# Shaping a minibinder against an RNA 2',3'-cyclic phosphodiesterase

The target is an RNA 2',3'-cyclic phosphodiesterase from a Chloroflexota bacterium, possibly a single domain of it. Its binding site combines a strand near the C-terminus with a neighbouring helical surface.

Target sequence: MPMRMFVEAVLEQSTLDEVWSVGRRMAADPEFPDTSVRWVKRESLHLTLRFLGDIEPERLPDVTGALAELAGWGRFEVTLAAPGTFGGRRPRVIKIGFVEDDGFHRLRRLRSHLDGALAEIGVETEPGTFRPHLTLGRVRRQATREELAAIRAAVAAAPPLHRTTSIERVALVESTLLSDGPRYRRVAFAEL

Starting minibinder, 63 residues: MSRPRLRVLLGDEPRPFRVARRYRPRPGPLYLEDERGREYRLEVDPARRRSPALSAFRLTRIA

A model of the two together, with the target as the first chain:
């Protein structure tokens, strides 16, 4: 039975609480089209370092070994950027990215190191540029043009977070799809 | 070098290990060493097929 998996960079709970508050403030605004966004649950907020997709259980020790290559890599700080969207004029995702400072470049290098370790066990690198972010919510397909414009305006007006946070460990996470959304279970950690 | 920096969730509590590599076949089994020097082979717990909420891993003591 394949296991759906990803690797996350673990964020501090107080940082996740602050990220959570951003989405809650948007949702509480009467001008915001709240029914057009499927918000990520607080317990599901995370920073994905690398998606793994479906992993055969027999490969799980190999994947854990690749994670373990990050042990002792060294902790670093990252800084959350202002809220934004993916999808251009038709936003599909509301997200928070990271300021492109030294910490951001360290995060990219950490991902690159992990990619190399995974490639050694036959898990190929994802195409495209790594764009670290936390997804706050996904815009429903049926959102109207006016609702999309309201979403863009609300995101553009959201104040930037002035939050620097530590990245001190990474986790191997199993994702299970339940009727009310995904459930995440961390199965292993590497201390940076 | 002695400090375990990998934690594996077994049941409800993560347990600390370091990778104890005697050789490097790739792909291959992962061997772990705990804080007291005991060595284990890391395996997927076969019981997970029936109950996905169970721990993903089981350890087999080697030494």
């Amino acid at each position: 039975m394949p296991m759906r998996m990803f690797v996350e960079a673990v964020l501090e709970q107080s940082t996740l609480d602050e990220v959570w508050s951003v989405g809650r403030r948007m949702a509480a605004d009467p001008e915001f089209p709240d029914t057009s966004v499927r918000w990520v649950k607080r317990e599901s907020l995370h920073l994905t370092l690398r998606f793994l997709g479906d992993i055969e259980p027999e490969r799980l020790p190999d994947v854990t070994g690749a994670l373990a290559e990050l042990a002792g890599w060294g902790r670093f700080e990252v800084t959350l950027a202002a809220p934004g969207t993916f999808g251009g004029r038709r936003p599909r995702v509301i997200k928070i990215g990271f300021v492109e400072d030294d910490g951001f470049h360290r995060l990219r290098r950490l991902r690159s190191h992990l990619d190399g370790a995974l490639a050694e066990i036959g898990v190929e690198t994802e195409p495209g540029t790594f764009r670290p972010h936390l997804t706050l919510g996904r815009v429903r397909r049926q959102a109207t043009r006016e609702e999309l414009a309201a979403i863009r305006a609300a995101v553009a007006a959201a104040p930037p977070l002035h939050r620097t946070t530590s990245i001190e460990r990474v986790a191997l996470v199993e994702s299970t799809l339940l009727s009310d959304g995904p459930r995440y279970r961390r199965v292993a950690f590497a201390e940076l | 070098m002695s400090r375990p920096r990998l934690r594996v969730l077994l049941g409800d509590e993560p347990r600390p290990f370091r990778v104890a590599r005697r050789y490097r076949p790739r792909p291959g089994p992962l061997y772990l060493e705990d804080e007291r020097g005991r060595e284990y082979r890391l395996e997927v717990d076969p019981a997970r097929r029936r109950s996905p909420a169970l721990s993903a891993f089981r350890l087999t003591r080697i030494a």

Nothing here is measured: the structures are predicted, and every effect on binding is a computational judgement of the modelled interface. Each trial edits the current lead, the best binder design so far, and is compared with it.

## The paired strands and nearby loops

Trial 1, Arg7Phe in the binder's first strand, is expected to enhance affinity. Both residues form a backbone hydrogen bond with target Phe189 and rest against it. Arginine also makes a salt bridge with target Glu191, whereas the ring lies against both target residues. Covering this surface probably matters more than pairing its charge. Phe7 is carried forward.

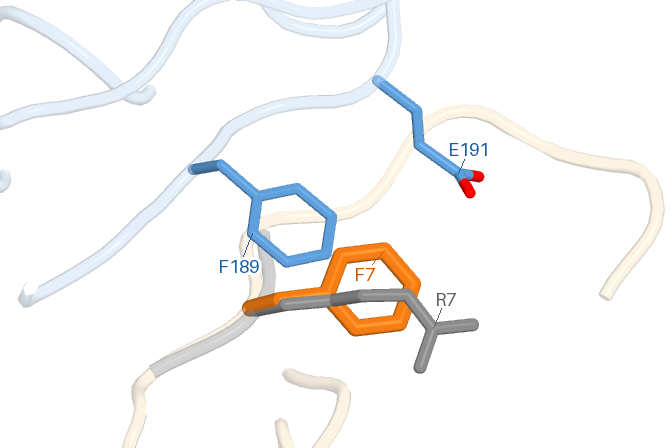
Arg7Phe beside target Phe189 and Glu191, with the old side chain gray, the new one orange and target residues blue. Here and below, any dashes link polar atoms that lie close in one sampled model; only those that persist from model to model count as bonds in the text.

Trial 2 combines Arg5Ile in the first strand with Pro27Arg in a loop, and the modelled interface deteriorates. Ile5 keeps the backbone bond to target Glu191. Arg27 reaches target Asp62 and Ile121 but brings its positive charge near target Arg59, while binder Arg24 loses salt bridges to target Glu69 and Glu120. Repulsion and lost charge pairing could both contribute, though neither edit is isolated.

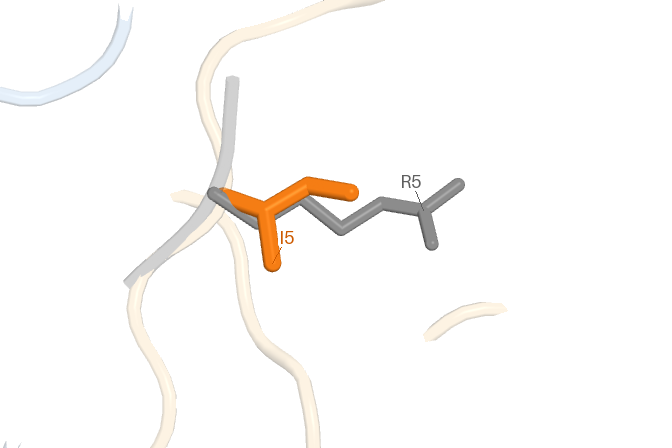
The Arg5Ile edit, with no target residue close enough to be drawn.

Trial 3, Pro4Arg with Phe7Arg, is expected to reduce affinity. Binder loop position 4 trades contact with target Ala71 and Gly72 for a salt bridge with Glu69. Arg7 stays against target Phe189 but no longer covers Glu191, and binder Arg5 loses its backbone bond there. Given trial 1, removing the ring is a likely contributor.

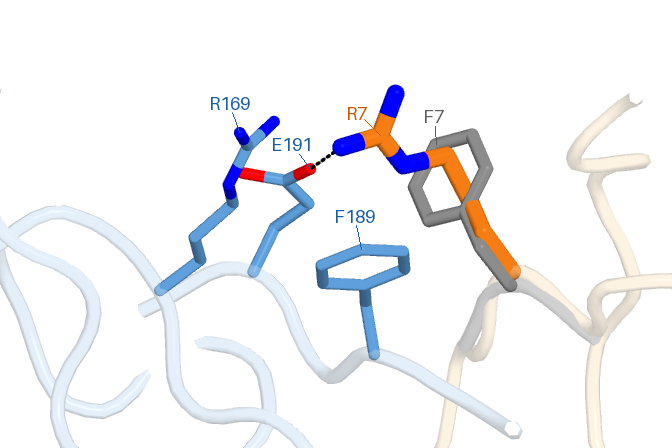
Phe7Arg with target Arg169, Phe189 and Glu191.

## Across the binder's sheet

With Pro14Trp in the second strand and Val44His in the fourth, trial 4 is expected to yield a stronger binder. Proline meets only target Phe189, while the broad tryptophan ring spans Arg186 through Phe189. His44 retains valine's contacts with target Pro57 and Leu60 and adds Glu58. Wider coverage at either site could explain the gain, and both edits join the current lead.

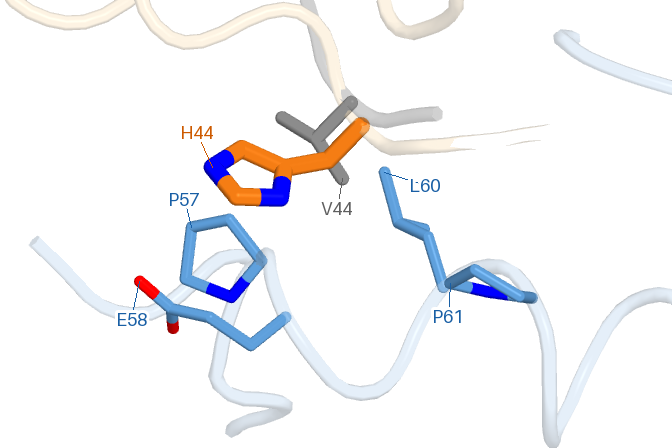
Val44His with target Pro57, Glu58, Leu60 and Pro61.

Trial 5, Arg5Glu with the loop edit Leu54Gly, is predicted to be tolerated. Glu5 still touches target Ala71 but gives up Gly72 and the hydrogen bonds to Glu191 and Leu192. The Gly54 backbone gains a bond to target Arg185. This may compensate, or Arg5 may contribute little. Without a gain, the current lead stands.

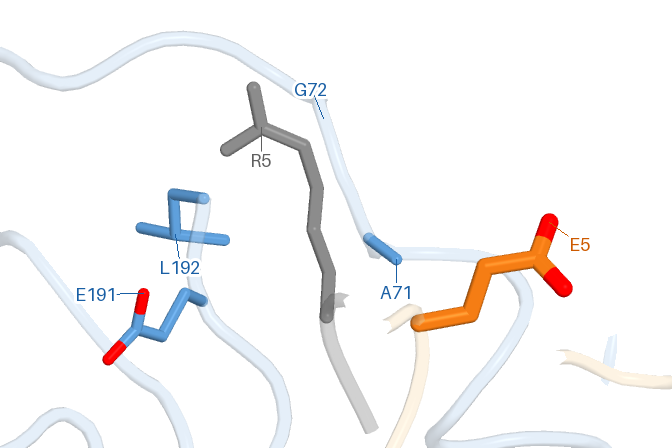
Arg5Glu with target Ala71, Gly72, Glu191 and Leu192.

Trial 6 introduces Leu30Arg and Glu43Asp in the third and fourth strands, and the modelled interaction gets weaker. Leucine nestles against target Pro61, Thr64 and Gly65. Arginine keeps only Pro61 of these and adds a salt bridge to target Asp62. Binder position 43 merely grazes the target either way, so lost nonpolar packing is the likelier cause.

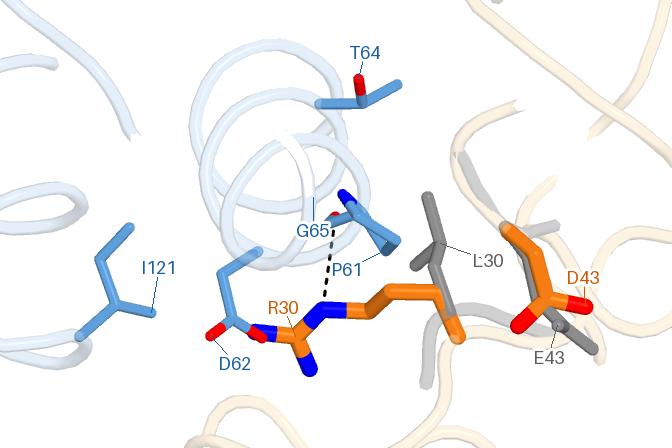
Leu30Arg and Glu43Asp with target Pro61, Asp62, Thr64, Gly65 and Ile121.

## The binder's helix and loops

In trial 7, Pro29Val in a loop accompanies Arg48Tyr in the helix, and the modelled interface improves. Arg48 offers a salt bridge to target Glu174. Tyrosine instead lies against target Met3, Glu174 and Arg185, hydrogen bonding to the latter two. Binder Arg49 takes over the salt bridge, and binder Arg21 pairs with target Glu69. Since binder position 29 remains peripheral, tyrosine's combination of ring and hydroxyl is a plausible explanation, though it is not tested alone. Both edits are kept.

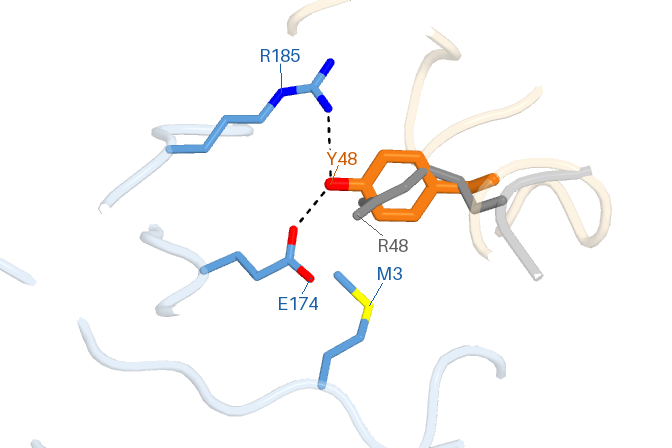
Arg48Tyr with target Met3, Glu174 and Arg185.

Trial 8, Pro27Asp, leaves predicted affinity about the same. Proline only brushes target Asp62, and aspartate places a like charge nearby. A loop at the rim may have room to accommodate that repulsion. The edit is not kept.

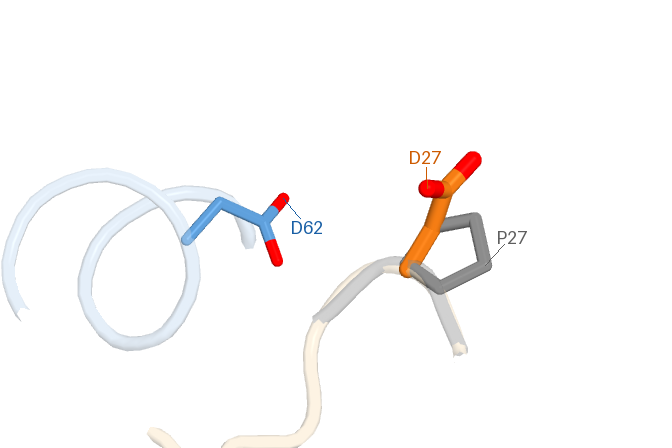
Pro27Asp beside target Asp62.

Arg21Thr and Glu43Gln, together in trial 9, are predicted to be tolerated. The shorter Thr21 loses the loop's salt bridge to target Glu69, while Gln43 stays at the fringe of target Pro61. That bridge appears dispensable, as charge pairs exposed to water often are. The current lead is unchanged.

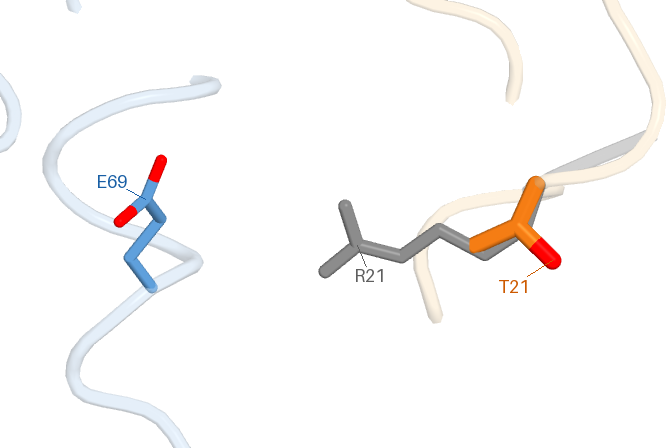
Arg21Thr beside target Glu69.

Trial 10 makes the loop edits Pro4Leu and Glu35Ala, and the modelled interaction holds steady. Neither original residue has a stable target contact in the current lead. Leu4 only skims target Glu191 and Ala35 stays clear, which fits the neutral result. Neither is retained.

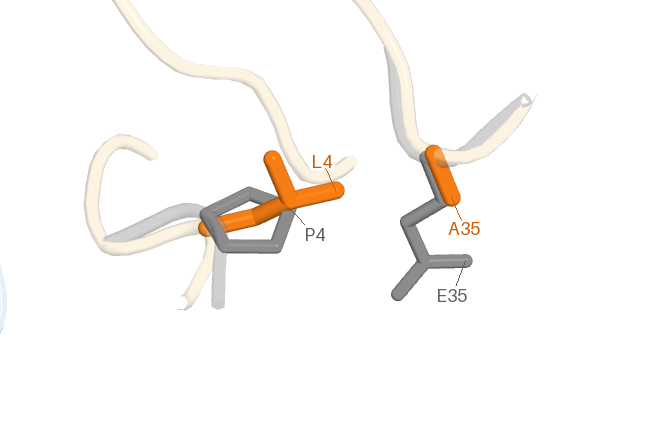
Pro4Leu and Glu35Ala, with no target residue near enough to be drawn.

## Side chains along the first strand

Trial 11, Phe7Arg with Val8Trp, is predicted to be severely damaging. Arg7 keeps the backbone bond to target Phe189 but exchanges packing against Glu191 for a salt bridge. Trp8 presses against target Thr64 and Ala188, where valine makes little contact. Meanwhile, binder Leu9 loses its packing with target Val187, and binder Tyr48 loses contact with target Met3 and its hydrogen bond to Glu174. The bulky tryptophan may shift the binder, compounding the loss of Phe7.

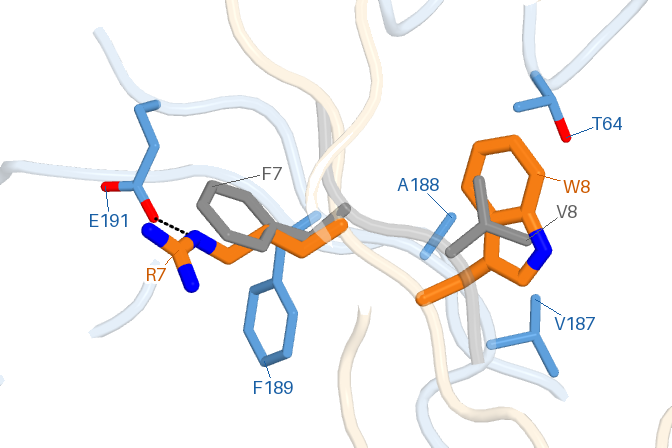
Phe7Arg and Val8Trp with target Thr64, Val187, Ala188, Phe189 and Glu191.

Trial 12 pairs Phe7Tyr with Leu54Gly, and expected affinity hardly moves. Tyrosine reproduces phenylalanine's contacts with target Phe189 and Glu191, suggesting that either ring serves. Gly54 preserves the bond to target Arg185, which uses the binder's backbone and needs no side chain. The current lead stays.

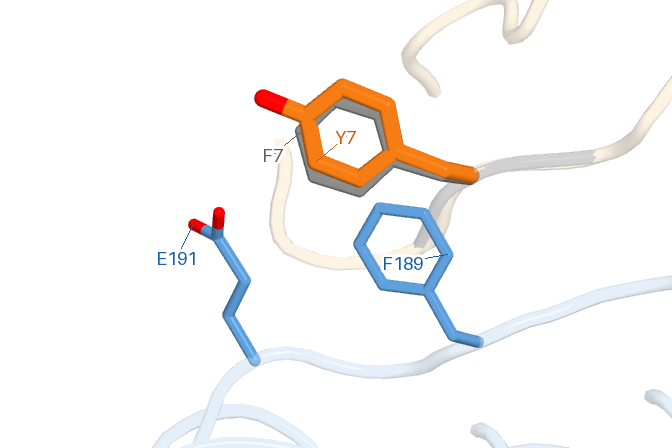
Phe7Tyr with target Phe189 and Glu191.

## Facing the target's helical surface

Phe57Ser, in the binder's fifth strand, is predicted to be tolerated in trial 13. Phenylalanine sits against target Leu60, Thr64 and Val187, whereas serine scarcely reaches Leu60. Binder Tyr48 also loses packing with target Met3 and Arg185. The contacts do not explain why these losses cost so little. Phe57 remains.

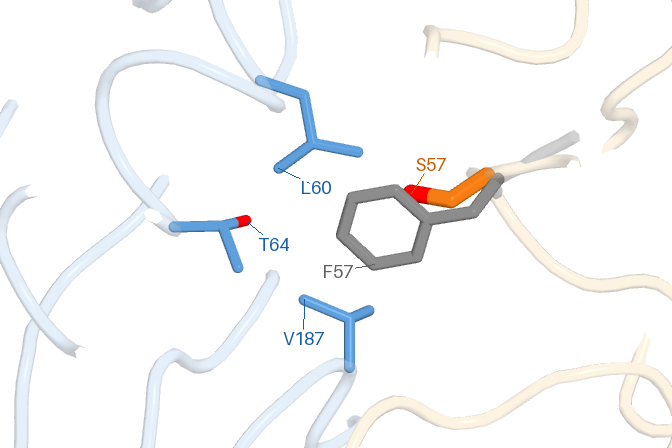
Phe57Ser with target Leu60, Thr64 and Val187.

Trial 14 combines Gly28His in a loop with Arg49Asn in the helix, and the modelled interface is about as good as before. His28 keeps the backbone bond to target Asp62, touches Glu58 and Arg59, and adds hydrogen bonds to Glu58 and Asp62. Asn49 releases target Glu174, which binder Arg50 picks up, and binder Tyr48 loses some packing. Gains and losses may cancel, and neither edit is adopted.

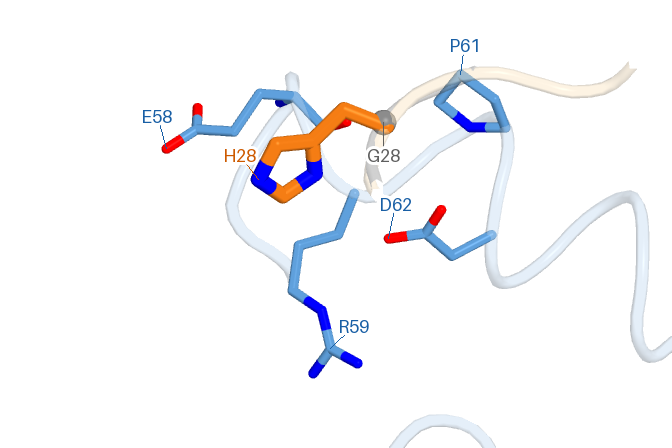
Gly28His with target Glu58, Arg59, Pro61 and Asp62.

Trial 15, Pro27Phe, is expected to leave affinity essentially unchanged. The ring leans on target Arg59, replacing proline's faint contact with target Asp62. Extra packing here seems to offer little, and Pro27 stays.

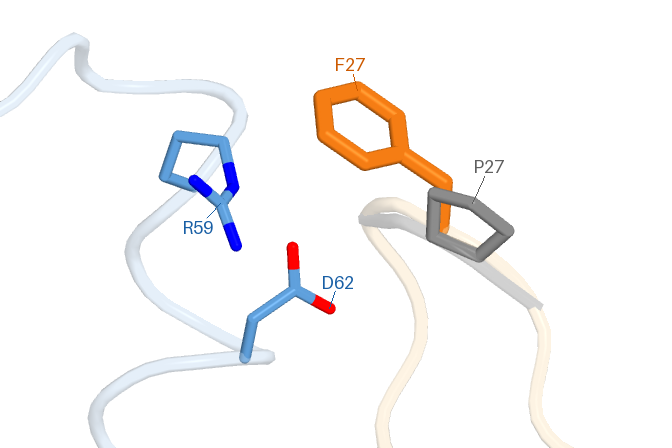
Pro27Phe with target Arg59 and Asp62.

## The whole interface

The best design overall comes from trial 7 and carries Arg7Phe, Pro14Trp, Pro29Val, Val44His and Arg48Tyr. It is expected to be a much stronger binder than the start, and its interface is predicted with confidence.

Final sequence: MSRPRLFVLLGDEWRPFRVARRYRPRPGVLYLEDERGREYRLEHDPAYRRSPALSAFRLTRIA

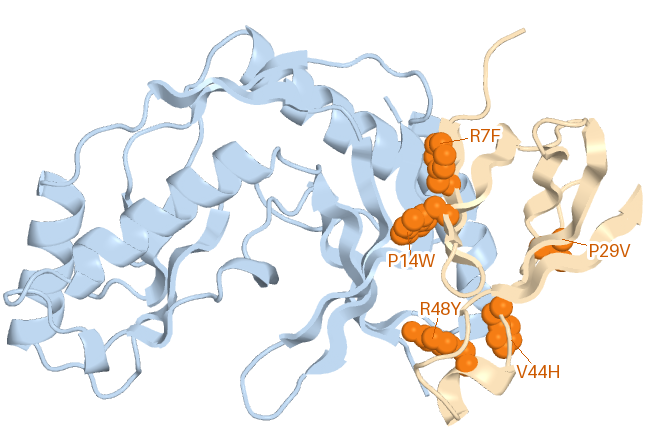
The final complex, with the target pale blue, the binder pale orange and side chains that differ from the start as orange spheres.

The predictions favor a binder whose first strand pairs with the target backbone at Val187, Phe189 and Glu191, with phenylalanine or tyrosine at binder position 7. They also favor a nonpolar residue such as Leu30 against the target's helix. Binder Trp14 along the target strand, His44 beside target Pro57 and Glu58, and Tyr48 near target Glu174 and Arg185 extend the interface, although each is supported only as part of a paired edit.

Binder positions 21, 28, 49, 54 and 57 appear more forgiving. The predictions argue against trading packing for a salt bridge at binder position 7 and probably 30. More tentatively, they disfavor a bulky residue at binder position 8 and a positive charge beside target Arg59.